The target was PilT, a bacterial ATPase that retracts type IV pili, in a sequence that may represent one domain.

Target sequence: MQLSFVLQAVITQSLLPRIGGGRVPAVEVMVVTPAIRALIREDKVHQIYSAIQAGGKYGMQTMNMSLASLYLKRLITIEDAMRRSPDPNELSELIARQQMQAPARKGF

Starting binder: MDDFELIVEKIKKQAEKDKDIKVFEYPVKIGDNKILIHNLIPKEELSEEDLKEQLKIQKKSEKKIVKKLLKLKKQ

This is the structural model for those sequences.
């Protein structure tokens, strides 16, 4: 007996200029889980995005999560990250949220 | 319509909203597994040499991600 599921996924890649030269990929990974399948059938696009964000155990990440990570690692500029973002306002919020997790004692 | 095909259609429609982007899209099938690759390339960077370089980088990244997803599936 073989207990397995069929993997269905969409990998979306965008190359950005790398600080210092070359290019670096920003990647969205959506694994089509039963929850995401239901959301797609119901045309609930915003909830799909949230499900991808929460789906790290399946290897999922949104484009904005990838862009924020590359920016915070100083691999891409904020300008290029915003240009390639599908939702620049959310990208700004993600970056701000991660920066707010820095030690509050920097308060100057 | 296959649920996966519906997903692919919706993703393609969203990506096509950006007129400065060319999309290179192809399936990767490994056994019964289906993975859609959706490579976004800015049109202004589409010299033949630039395109070859970008696709090469994207293929290398794709292979790493597919390998990771298959490992996670086995867990």
């Amino acid at each position: 007996m073989q207990l397995s599921f069929v993997l269905q996924a969409v990998i979306t890649q965008s190359l950005l200029p790398r600080i210092g030269g070359g290019r670096v990929p920003a990647v969205e990974v959506m694994v089509v889980t039963p929850a995401i399948r239901a959301l797609i059938r119901e045309d609930k696009v915003h909830q799909i995005y949230s499900a991808i964000q929460a789906g790290g155990k399946y290897g999922m990440q949104t484009m904005n999560m990838s862009l924020a990570s590359l920016y915070l690692k100083r691999l891409i500029t904020i300008e290029d990250a915003m240009r390639r973002s599908p939702d620049p306002n959310e990208l700004s919020e993600l970056i701000a949220r991660q920066q707010m997790q820095a030690p509050a004692r920097k308060g100057f | 319509m296959d649920d996966f095909e519906l997903i692919v259609e919706k993703i393609k429609k969203q990506a096509e909203k950006d007129k400065d982007i060319k999309v290179f899209e192809y399936p990767v099938k490994i056994g019964d597994n289906k993975i859609l690759i959706h490579n976004l390339i800015p049109k202004e960077e589409l010299s033949e040499e630039d395109l070859k370089e970008q696709l090469k980088i994207q293929k290398k990244s794709e292979k790493k991600i597919v390998k990771k997803l298959l490992k996670l599936k086995k867990q």

The site centred on an exposed target strand, Gln8 to Leu15, flanked by hydrophobic patches and arginines. The 75-residue binder paired its second strand with this edge and laid a helix on either side. All structures and outcomes came from comparing computed models, not from measurement. Residues below are the binder's unless marked as the target's.

## Mutant 1: Glu53 and Gln58

In the second helix, Glu53, which had no lasting target contact, went to Asp, and Gln58, against target Gln13 and Leu15, went to Leu. The calculation showed no preference. Leu58 kept those contacts, including a backbone hydrogen bond, so the amide side chain seemed dispensable.

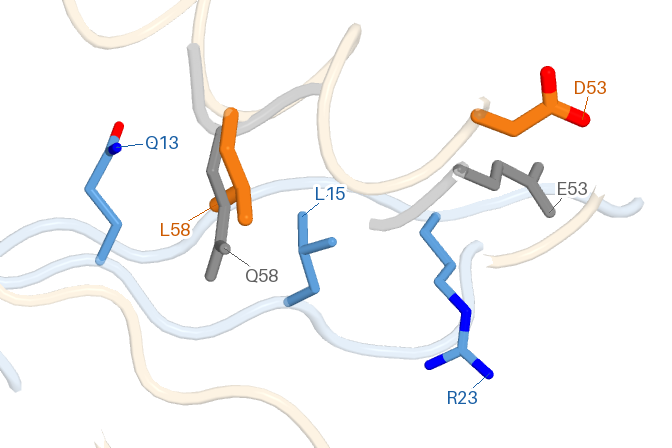
Gln58 to Leu and Glu53 to Asp near target Gln13, Leu15 and Arg23, with old side chains gray, new ones orange and target residues blue. Here and below, any dashes link polar atoms that lie close in one sampled model; only those that persist from model to model count as bonds in the text.

## Mutant 2: Lys10 and Leu70

Lys10 to Asn altered a first-helix residue that hydrogen-bonded to target Ile40's backbone and formed a salt bridge with target Asp43. Leu70 to Val shortened a second-helix residue grazing target Leu7. The pair was predicted to diminish binding. Asn10 lost both bonds, and Ile35 left target Leu7; either replacement could have been responsible.

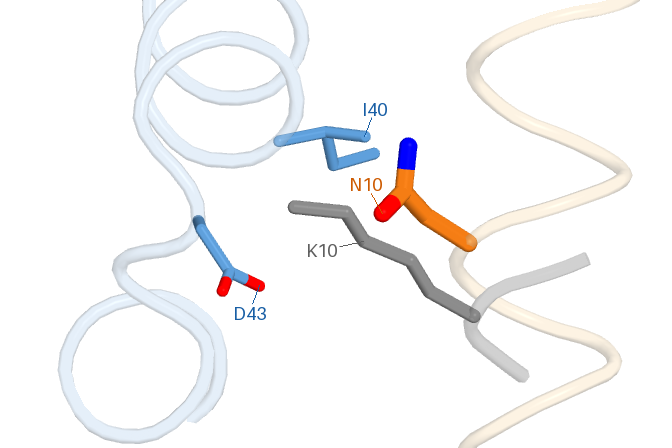
Lys10 to Asn near target Ile40 and Asp43.

## Mutant 3: Asp3 and Lys34

Asp3, salt-bridged to target Arg37 and Arg41, became Tyr, while Lys34, backbone-paired with target Leu7 and Ala9, became Met. Predicted binding held level. The binder shifted, Tyr3 met target Ile40, and Met34 paired with target Val6 and Gln8. New nonpolar contacts may have offset the lost salt bridges.

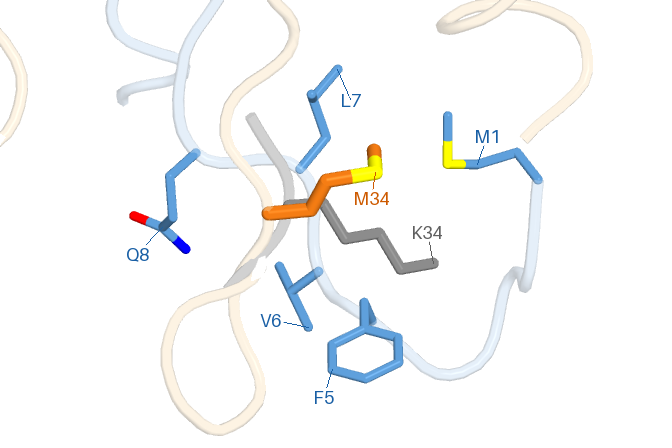
Lys34 to Met near target Met1 and Phe5 through Gln8.

## Mutant 4: Leu70 and Leu72

Leu70 to Lys and Leu72 to Met changed residues that brushed target Leu7 and target Lys57 through Gly59, respectively. A weaker binder was expected. Met72 reached target Tyr58, but Lys70 found no steady partner, and Ile35 again left target Leu7. Leu70 perhaps supported the packing around it.

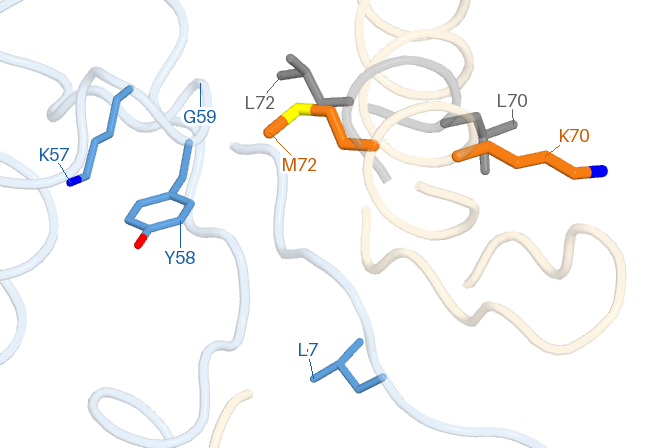
Leu70 to Lys and Leu72 to Met near target Leu7, Lys57, Tyr58 and Gly59.

## Mutant 5: Glu44 and Leu72

Leu72 to Met, at the same glancing contact, now accompanied Glu44 to Asp, in a loop clear of the target. The prediction hardly moved. Met72 settled against target Lys57, Tyr58 and Gly59. Its tolerance here pointed to Lys70 as the previous mutant's likelier problem.

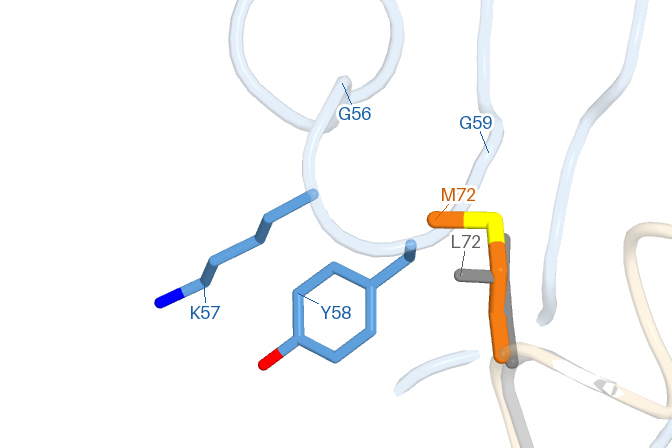
Leu72 to Met near target Gly56 through Gly59.

## Mutant 6: Ile7 and Ile65

Ile7, touching target Val32 and Ile40, and Ile65, touching target Ile11 and Val27, each became Leu. This was neither favored nor disfavored. Leu7 traded target Val32 for Met30, while Leu65 kept its partners. Both hydrophobic patches apparently accepted different branching.

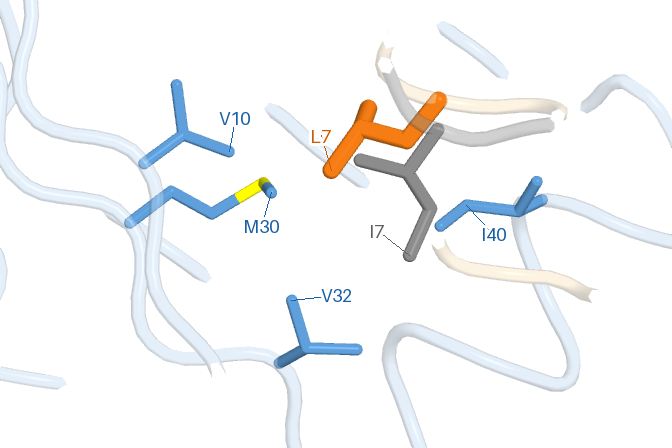
Ile7 to Leu near target Val10, Met30, Val32 and Ile40.

## Mutant 7: Asp3 and Glu45

Asp3 to Asn neutralized the partner of target Arg37 and Arg41, and Glu45 to Asp shortened the loop residue paired with target Arg23. Binding was expected to stay similar. Asp45 retained its salt bridge, whereas Asn3 only skimmed target Arg37. Asp3's bridges probably added little, as is common where water competes.

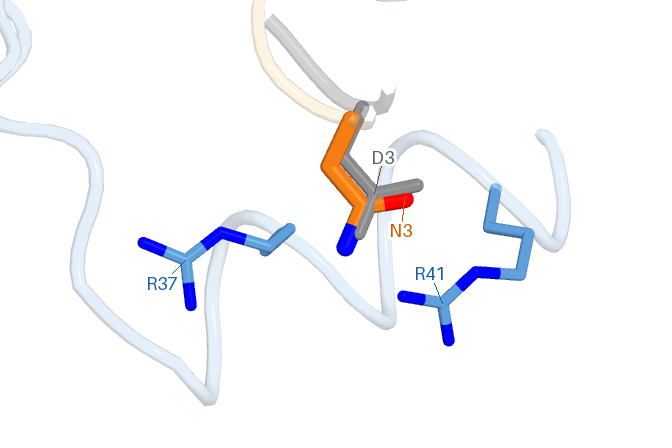
Asp3 to Asn near target Arg37 and Arg41.

## Mutant 8: Leu6 and Glu53

Leu6, resting against target Ile40, became Ile, and the non-contacting Glu53 again became Asp. The calculation rated this alongside the working design. Neither new residue held a target contact, suggesting that Leu6 was peripheral.

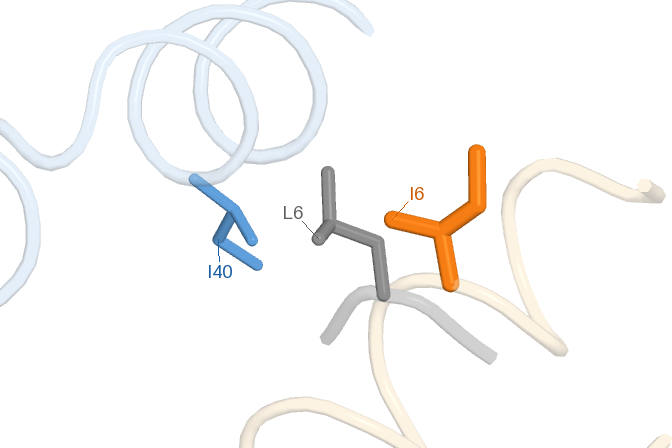
Leu6 to Ile near target Ile40.

## Mutant 9: Pro42 and Glu62

Pro42, ending the pairing strand against target Arg84, became Ile; Glu62, lightly touching target Gln13 from the second helix, became Asp. The calculation strongly disfavored this mutant. Ile42 still met target Arg84 and Asp62 hydrogen-bonded to target Gln13, so contacts offered no explanation. Losing proline's rigidity, or aspartate's poor fit in helices, may have mattered.

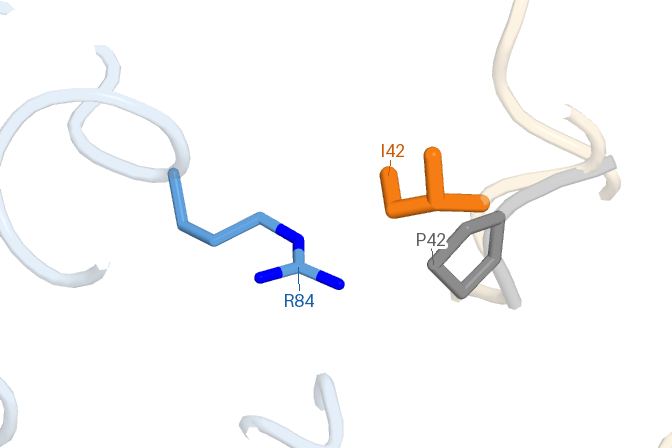
Pro42 to Ile near target Arg84.

## Mutant 10: Gln58 and Lys73

Gln58, against target Gln13 and Leu15, went to Phe, and Lys73, which touched target Phe5 and hydrogen-bonded to its backbone, went to Ala. Together they were predicted to boost binding, and this became the working design. Phe58 added target Ser14, Ala73 bonded to target Phe5 through its backbone, and Leu69 gained target Leu7 and Ile11. The broad ring may have covered the strand better than Gln or Leu, though neither replacement was isolated.

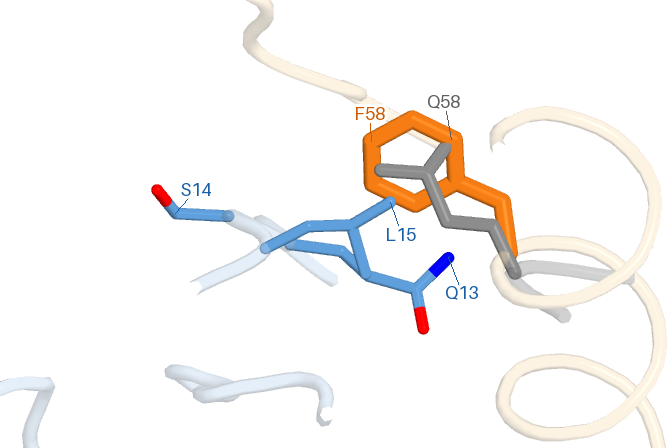
Gln58 to Phe near target Gln13, Ser14 and Leu15.

## Mutant 11: Leu36 and Ile65

Leu36, backbone-paired with target Ala9 and Ile11 and touching target Val10, became Phe. Ile65, against target Ile11 and Val27, became Leu. The calculation favored the pair, and both were carried into the working design. Each kept its contacts, while Phe4 gained target Ala9 and Val10. Since Leu65 had brought no gain in mutant 6, Phe36 plausibly helped by organizing a hydrophobic cluster, although its credit remained uncertain.

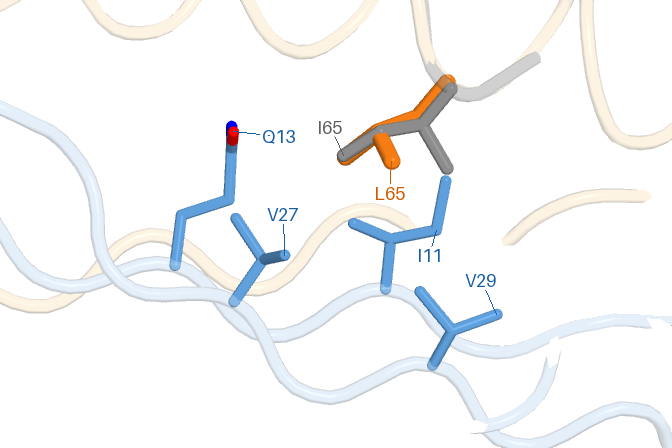
Ile65 to Leu near target Ile11, Gln13, Val27 and Val29.

## Mutant 12: Phe36 and Glu45

Phe36, over target Val10, returned to Leu, and Glu45, now salt-bridged to target Arg84, became Tyr. This was expected to be a weaker binder. Leu36 kept the strand contacts, but Phe4 lost target Val10, and Tyr45 leaned on target Arg23 instead. A looser cluster, the missing charge, or both could have contributed.

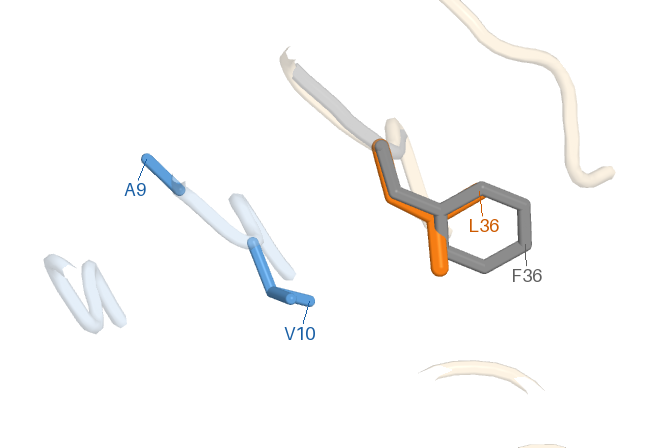
Phe36 to Leu near target Ala9 and Val10.

## Mutant 13: His38 and Asp50

His38, backbone-paired with target Ile11 and Gln13 and touching target Thr12, became Ile. Asp50, now salt-bridged to target Arg23 from the second helix, became Glu. Predicted binding fell sharply. Ile38 preserved the pairing, but Glu50 lost its partner, the binder shifted, and Phe4 left target Ala9 and Val10. That wider rearrangement may have been the cost.

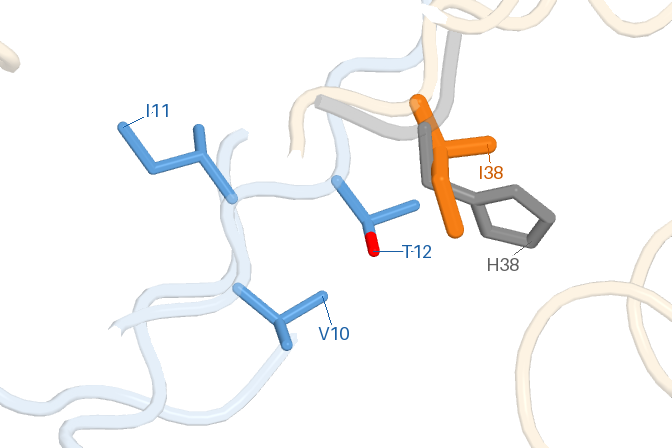
His38 to Ile near target Val10, Ile11 and Thr12.

## Mutant 14: His38 and Gln54

His38 to Ile, over target Thr12, was repeated with Gln54 to Asn, at a helix position touching target Leu15 and Arg23. The calculation found little difference. Ile38 added target Val10, Asn54 retained only target Leu15, and Asp50's salt bridge disappeared. Neither Ile38 nor losing that bridge therefore seemed sufficient to explain mutant 13, leaving Glu50 or the combination under suspicion.

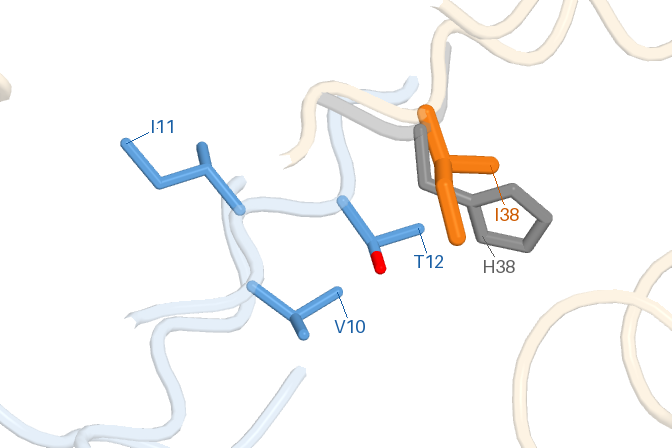
His38 to Ile beside target Val10, Ile11 and Thr12.

## Mutant 15: Phe36 and Asp50

Phe36, against target Val10, again became Leu, while Asp50, paired with target Arg23, became Tyr. Comparable binding was predicted. Leu36 lost target Val10, but Tyr50 lay against target Arg23 and hydrogen-bonded to it. Either tyrosine compensated, or Phe36 mattered less than mutants 11 and 12 implied.

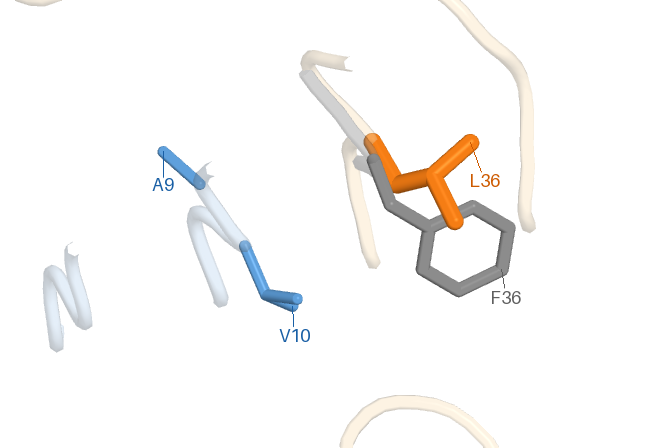
Phe36 to Leu beside target Ala9 and Val10.

## Mutant 16: Lys10 and Ile11

Lys10 to Ala and Ile11 to Val trimmed first-helix residues that now grazed target Ile40 and touched target Val10, respectively. Expected binding was essentially unchanged. Ala10 made no steady contact and Val11 still reached target Val10, so Lys10 appeared dispensable in this working design.

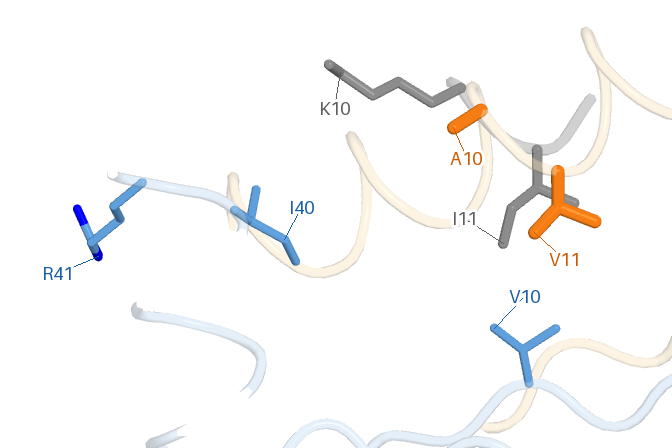
Lys10 to Ala and Ile11 to Val near target Val10, Ile40 and Arg41.

## Mutant 17: Ile35 and Ala73

Ile35, nestled against target Leu7, Ala9 and Ile11, became Lys, and Ala73, against target Phe5, became Phe. The mutant was heavily disfavored by the calculation. It could not be placed reliably on the target, so its contacts were unknown. Burying a charge in that hydrophobic patch seemed the likelier cause, though crowding by Phe73 remained possible.

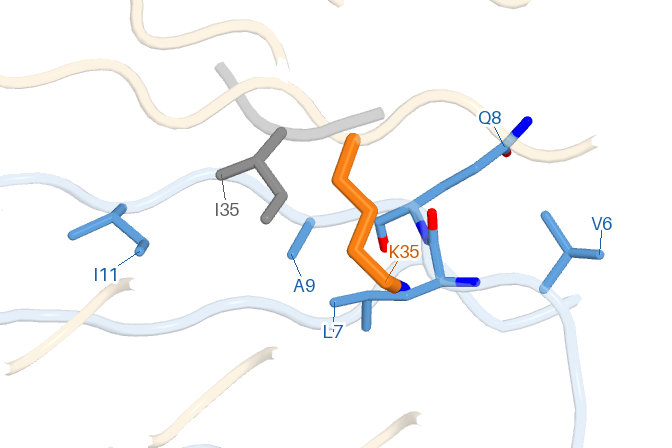
Ile35 to Lys, overlaid on the working design's pose, near target Val6 through Ala9 and Ile11.

## Mutant 18: Lys10 and Leu40

Lys10, skimming target Ile40, went to His; Leu40, touching target Thr12 and backbone-paired with target Gln13, went to Gln. Neither a boost nor a loss was predicted. His10 brushed target Val45, and Gln40 kept only the backbone pairing, apparently the part that mattered. The Glu45 and Asp50 salt bridges vanished without evident cost.

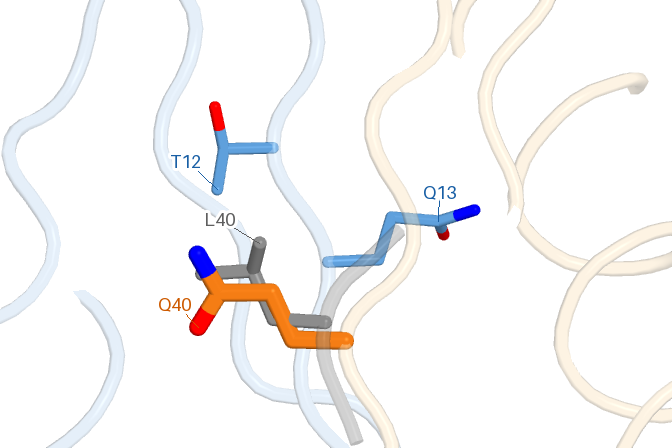
Leu40 to Gln near target Thr12 and Gln13.

## Mutant 19: Ile11 and Lys34

Ile11, against target Val10, became Val, and Lys34, backbone-paired with target Leu7 and Ala9, became Arg. The calculation treated this as a tie. Val11 moved to target Met30, and Arg34 preserved the pairing, which needs no particular side chain. Phe4 and Phe36 both lost target Val10, suggesting that those individual contacts were not essential.

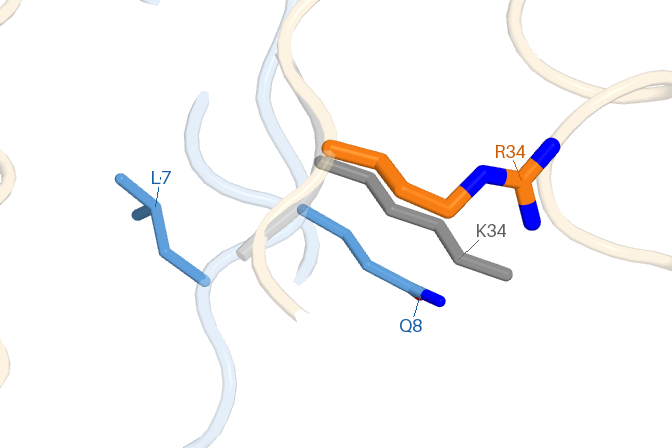
Lys34 to Arg near target Leu7 and Gln8.

## What the target wants

The best design was mutant 11, carrying Leu36 to Phe, Gln58 to Phe, Ile65 to Leu and Lys73 to Ala. It had a confidently modelled interface and was expected to be a stronger binder than the start.

Final binder: MDDFELIVEKIKKQAEKDKDIKVFEYPVKIGDNKIFIHNLIPKEELSEEDLKEQLKIFKKSEKKLVKKLLKLAKQ

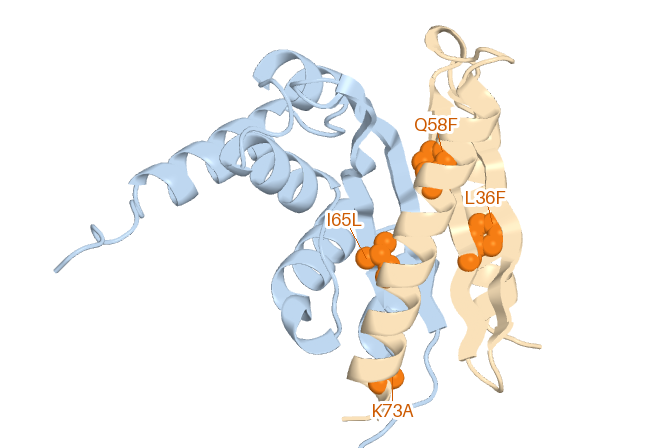
The final complex, with the target pale blue, the binder pale orange and side chains differing from the start as orange spheres.

The predictions favored a strand pairing through binder positions 34, 36, 38 and 40 with target Leu7 to Gln13, enclosed by hydrophobic side chains. On one face, Ile35, Ile37, Leu65 and Leu69 covered target Leu7, Ile11, Val27 and Val29. On the other, Phe4, Ile7 and Phe36 covered target Val10, Val32 and Ile40. Phe58 over target Gln13 to Leu15, together with a small residue at 73, was also favored. Position 10 and the salt bridges at the rim appeared more negotiable.

The predictions argued against charge at 35 or bulk at 73, and against replacing Leu70 with Val or Lys. They also warned against Ile42 with Asp62, Ile38 with Glu50, and Leu36 with Tyr45. Each warning came from paired replacements, so individual blame remained an inference.